# Mutational analysis of a nanobody against a bacteriophage protein

The surface covered by this nanobody spans the N-terminus, a helix, and neighbouring strands and loops of a bacteriophage protein from Enterobacteriaceae. All structures and effects on binding described here are computed, not measured.

Target sequence: MFKLSESQLNRMFKSAPVFVVEGGKSIRAYHEITTTDEQGVMTETEFLFCREGDLKQGDIVIVENQRFKVQYIKRNGDNTSDCFITLAGGAHARYR

Starting nanobody: EVQLVESGGGLVQPGGSLTLSCAASGFISVLDVFAWYRQAPGKKRELVAAILIGDVTNYMDSVKGRFTISRDNAKNSVYLQMNSLRAEDTAVYYCARARKPSAPVDSWGQGTLVTVSS

Co-folded model of the target and the binder:
Amino acid sequence: MFKLSESQLNRMFKSAPVFVVEGGKSIRAYHEITTTDEQGVMTETEFLFCREGDLKQGDIVIVENQRFKVQYIKRNGDNTSDCFITLAGGAHARYR
Amino acid sequence: EVQLVESGGGLVQPGGSLTLSCAASGFISVLDVFAWYRQAPGKKRELVAAILIGDVTNYMDSVKGRFTISRDNAKNSVYLQMNSLRAEDTAVYYCARARKPSAPVDSWGQGTLVTVSS
């Protein structure tokens, strides 16, 4: 559609929720959960939409008081990324 | 797969106002970009206005100050308030969706005709 300026990126994320990343930084992102139907198989996809570079693969992000690991990052080509996340583990998945 | 249905087009005198509505259904994300395009007879379809997450908006120069794009996420609806209409605004107006700001339009509505004439 069109390219995003730095000012537009800043405005898009200014009011986004804040998420803590283990290691002491915080990021602004939009948490998205979508369900896809691929030939009768329902798959839930969970990601954080953020500025490109805010997260890297392997980062642990606290979402709803639970630890999530960034498994895969899709760069969108507009200085934003979809950062796909899954729960980091059993009893240790809770935020501390 | 998003379905987009426009409404609100019609005949209006110069200087008048109209509100176009676009109802979206199907797979819709708050991250989706919605836009209004228009196409006059014999001309290429052109971007009129777009709205992104955070209510970030873009307008073509000739409509700035006269048109306002907005959305209601609870209703999955996008609106174009058109004020101070001119004859050159006469066109078929299309609602459009893209998954990301940089992505091409992947869904179009059927269009709604706006005629500005005395």

Numbering is sequential along each chain and follows no antibody scheme. Each step mutates the reference, the best nanobody so far, and is compared with it.

## CDR2 at the target's helix and N-terminus

Step 1 makes G54N, replacing a glycine with no steady target contact. Predicted binding is stronger, and the mutation joins the reference. Asn54 hydrogen-bonds to target Tyr30 and to the backbone of target Arg11 and Met12, so its amide probably uses polar groups that glycine cannot reach.

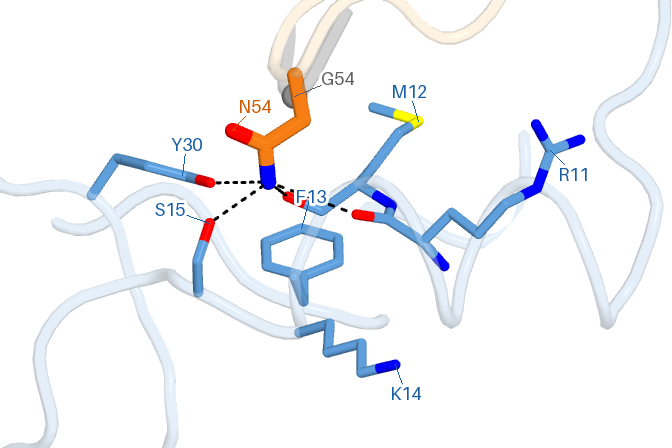
G54N near target Arg11, Met12 and Tyr30, with the old side chain gray, the new one orange and target residues blue. Dashes in these pictures mark polar contacts in a single prediction; the text goes by what most predictions agree on, which may be fewer bonds.

Step 2 introduces L52F where leucine rests against target Phe2 and Met12. Predicted binding is essentially unchanged, and the reference stands. The ring meets target Phe2 and Leu4, apparently trading one hydrophobic contact for another.

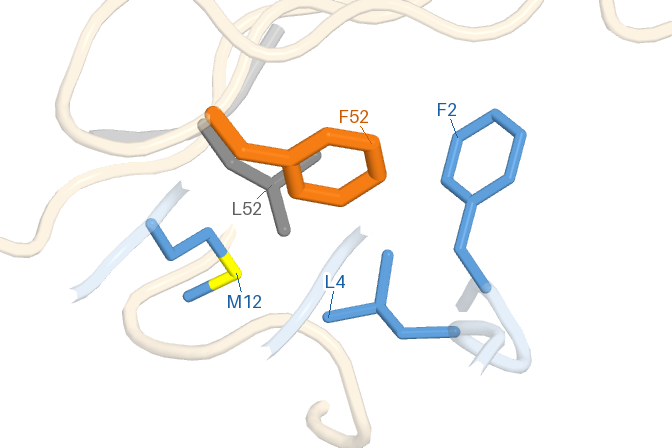
L52F with target Phe2, Leu4 and Met12.

## The CDRs around the target's strands and helix

Step 3 combines L31S/V56I/N58I. Leu31 lies on target Tyr30, Glu32, Phe47 and Phe49, Val56 on target Gln8, Arg11 and Met12, and Asn58 on target Phe2. Predicted binding is far weaker, with no reliable pose. Serine may be too small and polar for the aromatic patch, although its effect is not isolated.

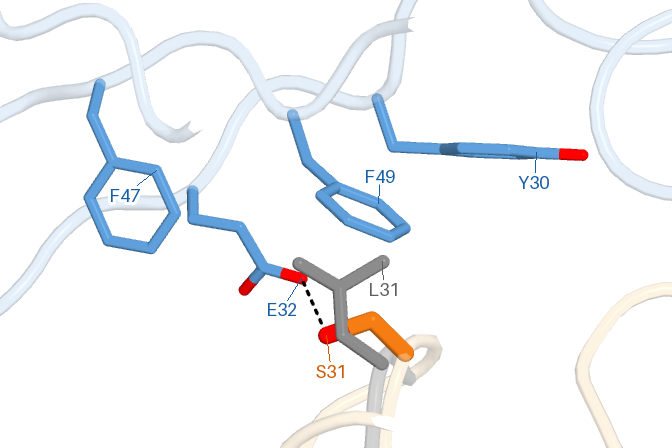
L31S with target Tyr30, Glu32, Phe47 and Phe49.

Step 4 makes V30P/L31Y/S102G. Val30 grazes target Glu32, Leu31 covers the aromatic patch, and Ser102 hydrogen-bonds to the backbone of target Asn76 while touching Asp78. The set is predicted to impair binding. Pro30 has no stable contact, Tyr31 misses target Phe47 and Phe49, and Gly102 bonds through its backbone to target Asp78. Poorer coverage of the patch is one possible cause.

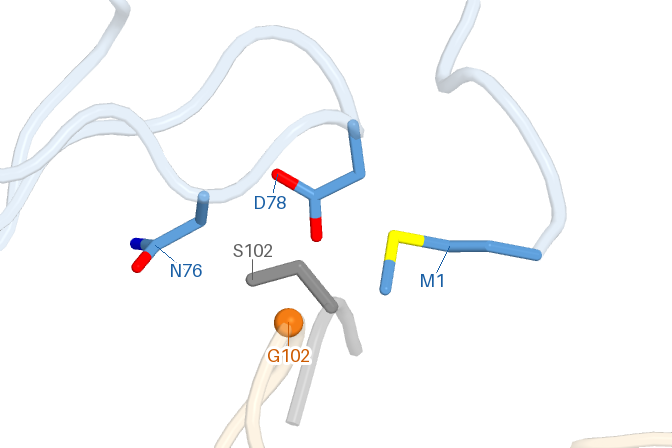
S102G near target Asn76 and Asp78, with the old binder superposed on the new pose.

Step 5 applies V30I to the valine that grazes target Glu32. Predicted binding stays about the same, so valine remains. Isoleucine makes the same marginal contact, suggesting that its extra carbon finds little to bury against.

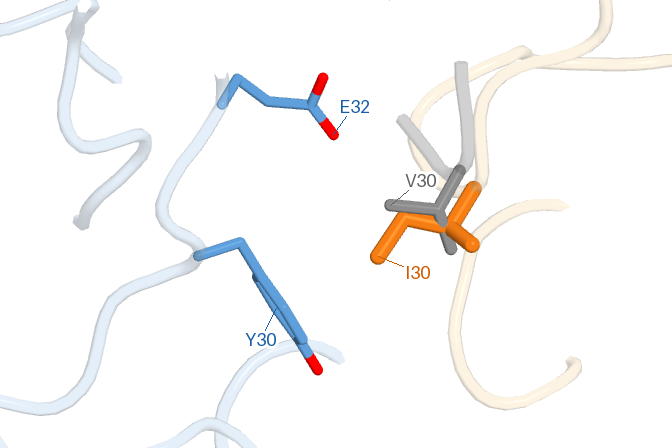
V30I with target Tyr30 and Glu32.

In step 6, I53S replaces an isoleucine seated on target Met12 and Tyr30. This single mutation is predicted to impair binding severely, and the nanobody can no longer be placed with confidence. A hydrophobic side chain bridging helix and strand appears important here.

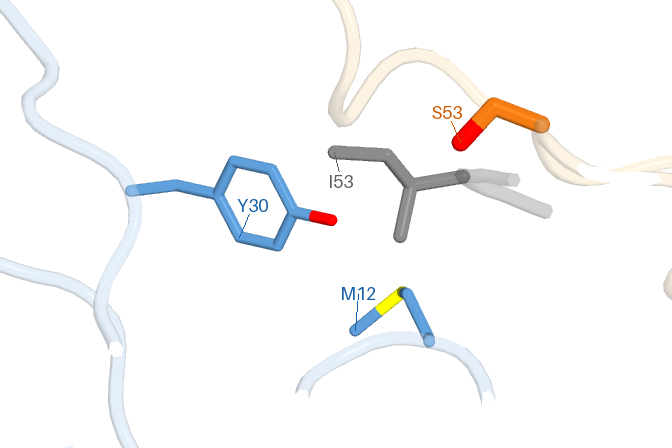
I53S with target Met12 and Tyr30.

Step 7 combines I53P/N58D/K100S. Ile53 forms that bridge and Asn58 touches target Phe2, while Lys100 contacts target Phe49 and Asn76 and makes a salt bridge with Asp82. Predicted binding falls sharply, and no dependable pose emerges. Losing Ile53 might suffice, given step 6, but removing the lysine's charge could also contribute.

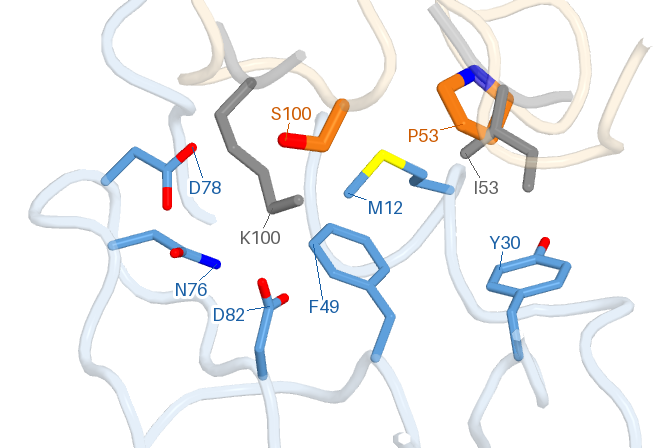
I53P/K100S with target Met12, Tyr30, Phe49 and Asp82.

Step 8 makes S29R/I53L/T57R. Ser29 hydrogen-bonds to target Glu32, Ile53 spans target Met12 and Tyr30, and the backbone of binder Thr57 bonds to target Gln8. Predicted binding is weaker. Arg29 gains a salt bridge to target Glu32 and Leu53 keeps both partners, but Arg57 only brushes target Gln8. Binder Lys100 also leaves target Phe49 and nears the like-charged Lys74. These costs may outweigh the new ion pair.

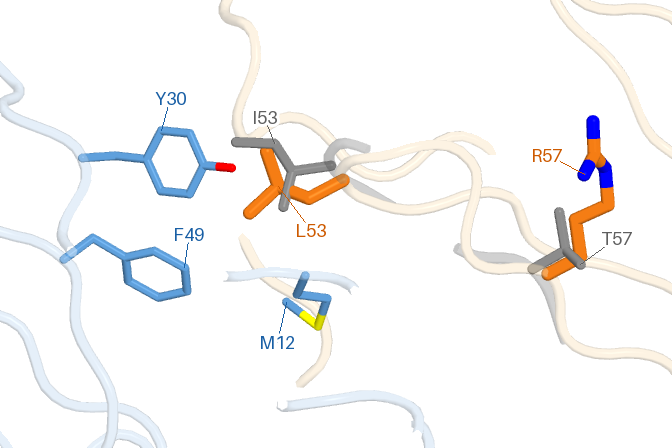
I53L/T57R with target Met12, Tyr30 and Phe49.

## CDR3 between the target's N-terminus and aspartates

Step 9 introduces P101N. The proline lies against target Phe2, Leu4 and Asp78 and shares a backbone hydrogen bond with Phe2. The mutation is predicted to improve binding and is carried forward alongside G54N. Asn101 touches target Met1 and hydrogen-bonds to both the Phe2 backbone and Asp78, so an amide seems to suit this partly polar site.

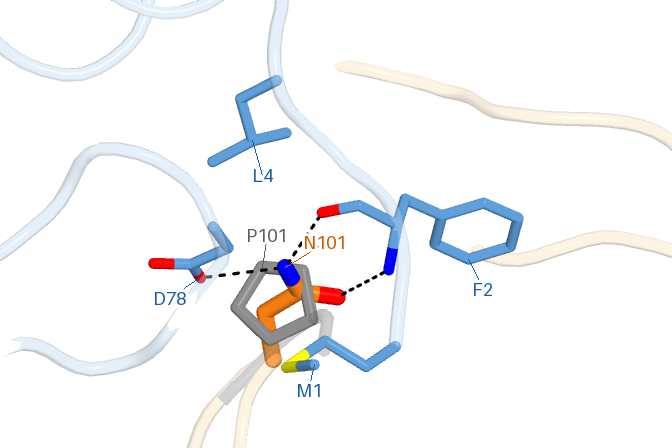
P101N with target Met1, Phe2, Leu4 and Asp78.

Step 10 combines N58I/K100R/N101P. Asn58 now contacts target Phe2 and hydrogen-bonds to Gln8, binder Lys100 pairs with target Asp82, and Asn101 links target Phe2 and Asp78. Predicted binding weakens. Ile58 touches both partners without the hydrogen bond, Arg100 keeps the salt bridge, and Pro101 loses the bond to target Asp78. Reversing step 9 plausibly accounts for part of the decline.

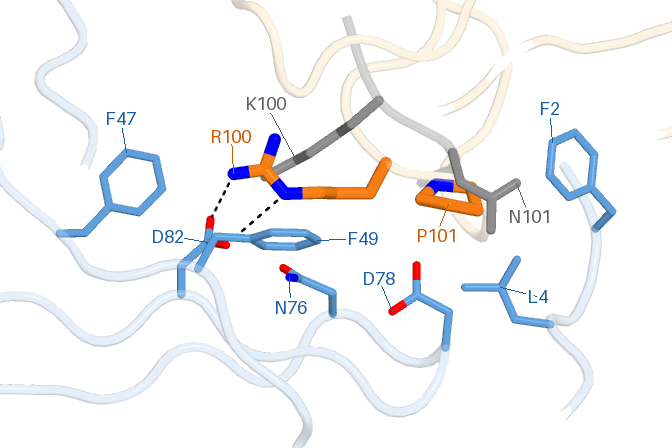
K100R/N101P with target Phe2, Leu4, Asp78 and Asp82.

## The target's N-terminal patch and its surroundings

Step 11 makes L52F in the present reference, where Leu52 only skims target Leu4 and Met12. Here it is predicted to impair binding. The ring reaches target Phe2 and Leu4 as in step 2, and these contacts do not explain the loss.

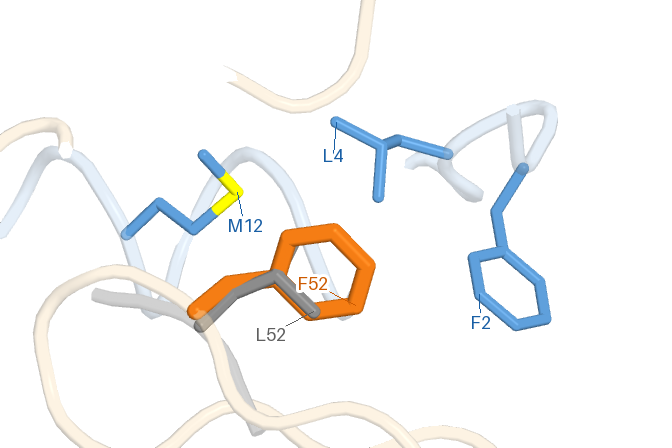
L52F beside target Phe2, Leu4 and Met12.

In step 12, D55G removes an aspartate in glancing contact with target Arg11. Predicted binding is weaker. Glycine is equally peripheral, but packing shifts elsewhere: binder Leu52 gains contacts while Val30, Leu47 and Ile53 each lose a partner. Greater loop flexibility or lost attraction to the arginine may be responsible.

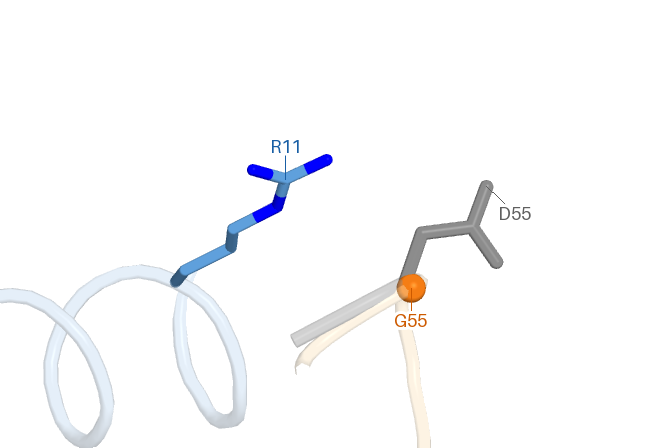
D55G with target Arg11.

Step 13 combines D32S/L52F/N58I. Asp32 has no steady partner, Leu52 skims target Leu4 and Met12, and Asn58 contacts target Phe2 and Gln8. Predicted binding is stronger, and all three mutations enter the reference. Ser32 still lacks a steady contact, while Phe52 and Ile58 both lie against target Phe2, with Phe52 also reaching target Leu4. A more hydrophobic enclosure of Phe2 may help, as may an indirect effect of Ser32. Because L52F alone gives no gain and N58I also occurs in poorer variants, no single mutation can be credited.

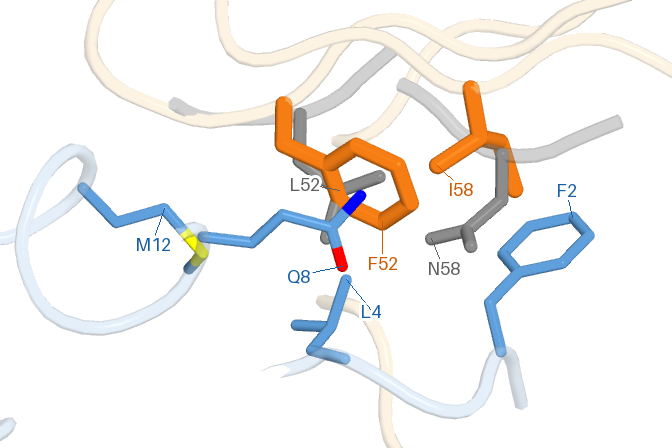
L52F/N58I with target Phe2, Leu4, Gln8 and Met12.

Step 14 makes L31Y/N54Q/V56K. Leu31 covers the aromatic patch, Asn54 bonds to the backbone of target Arg11 and touches Met12, and binder Val56 sits on the helix. Binding is predicted to be much weaker, and the pose is uncertain. Three larger side chains may crowd the interface, and Lys56 could repel target Arg11.

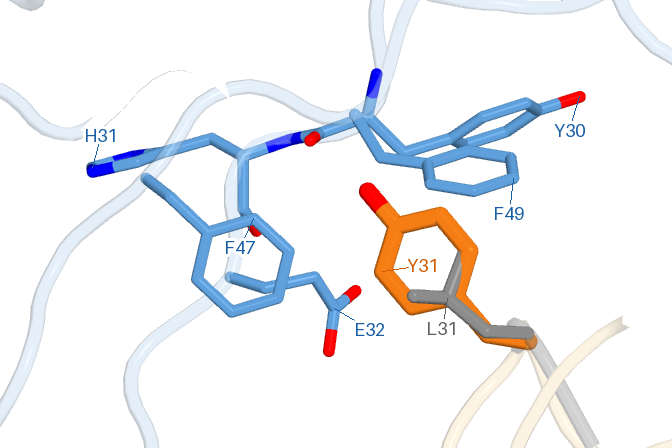
L31Y near target Tyr30, Glu32, Phe47 and Phe49, with the variant superposed on the earlier design's pose.

Step 15 applies I58Y to the isoleucine against target Phe2. The mutation is predicted to impair binding. Tyrosine touches the same residue, so the contacts leave the difference unexplained.

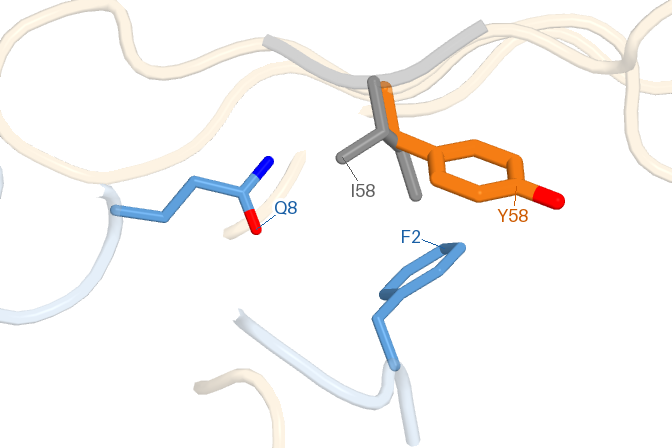
I58Y with target Phe2 and Gln8.

In step 16, N101Q lengthens the amide that engages target Met1, Phe2 and Asp78. Predicted binding is weaker. Gln101 hydrogen-bonds to target Asp78, Thr80 and the Phe2 backbone, but no longer packs against Met1 or Phe2, and binder Ile58 also loses target Phe2. The added hydrogen bond apparently fails to repay the lost packing.

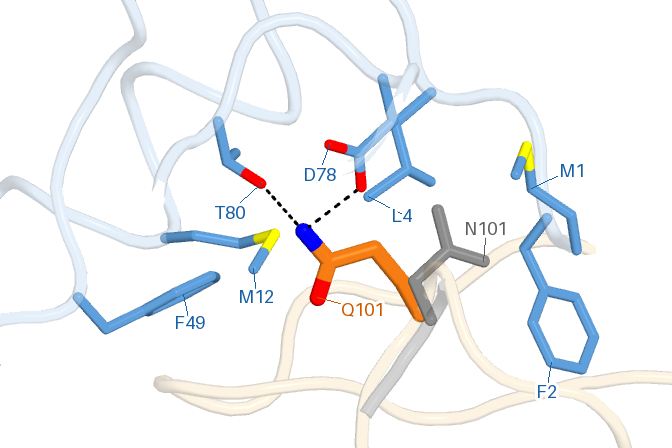
N101Q with target Met1, Phe2, Asp78 and Thr80.

## The interface as a whole

The best design is that of step 13, carrying D32S/L52F/G54N/N58I/P101N. Its modelled interface is confident, and its predicted binding is far stronger than that of the starting nanobody.

Final sequence: EVQLVESGGGLVQPGGSLTLSCAASGFISVLSVFAWYRQAPGKKRELVAAIFINDVTIYMDSVKGRFTISRDNAKNSVYLQMNSLRAEDTAVYYCARARKNSAPVDSWGQGTLVTVSS

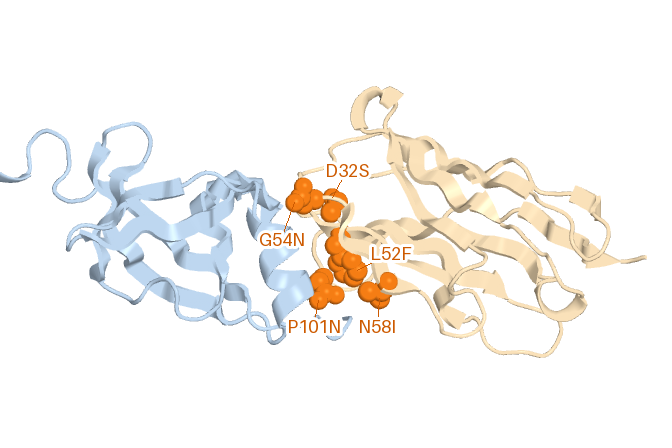
The final complex, with the target pale blue, the binder pale orange and side chains that differ from the start as orange spheres.

The predictions favor hydrophobic coverage of two target patches. Aliphatic binder residues Leu31 and Ile53 cover the area around target Tyr30 and Phe49, while binder Leu47, Ala50, Phe52 and Ile58 surround target Phe2. Phe52 and Ile58 are favored only as a set with Ser32. Binder Val56 adds a compact contact on the helix.

Among polar groups, the predictions favor short amides: Asn54 at the backbone of target Arg11, and Asn101 between target Phe2 and Asp78. Binder Lys100 supplies a positive charge for target Asp82.

They disfavor serine at binder position 53 strongly, and also glycine at 55, tyrosine at 58 and glutamine at 101. Replacing binder Leu31 or Val56 looks risky too, although that evidence comes only from combined mutations.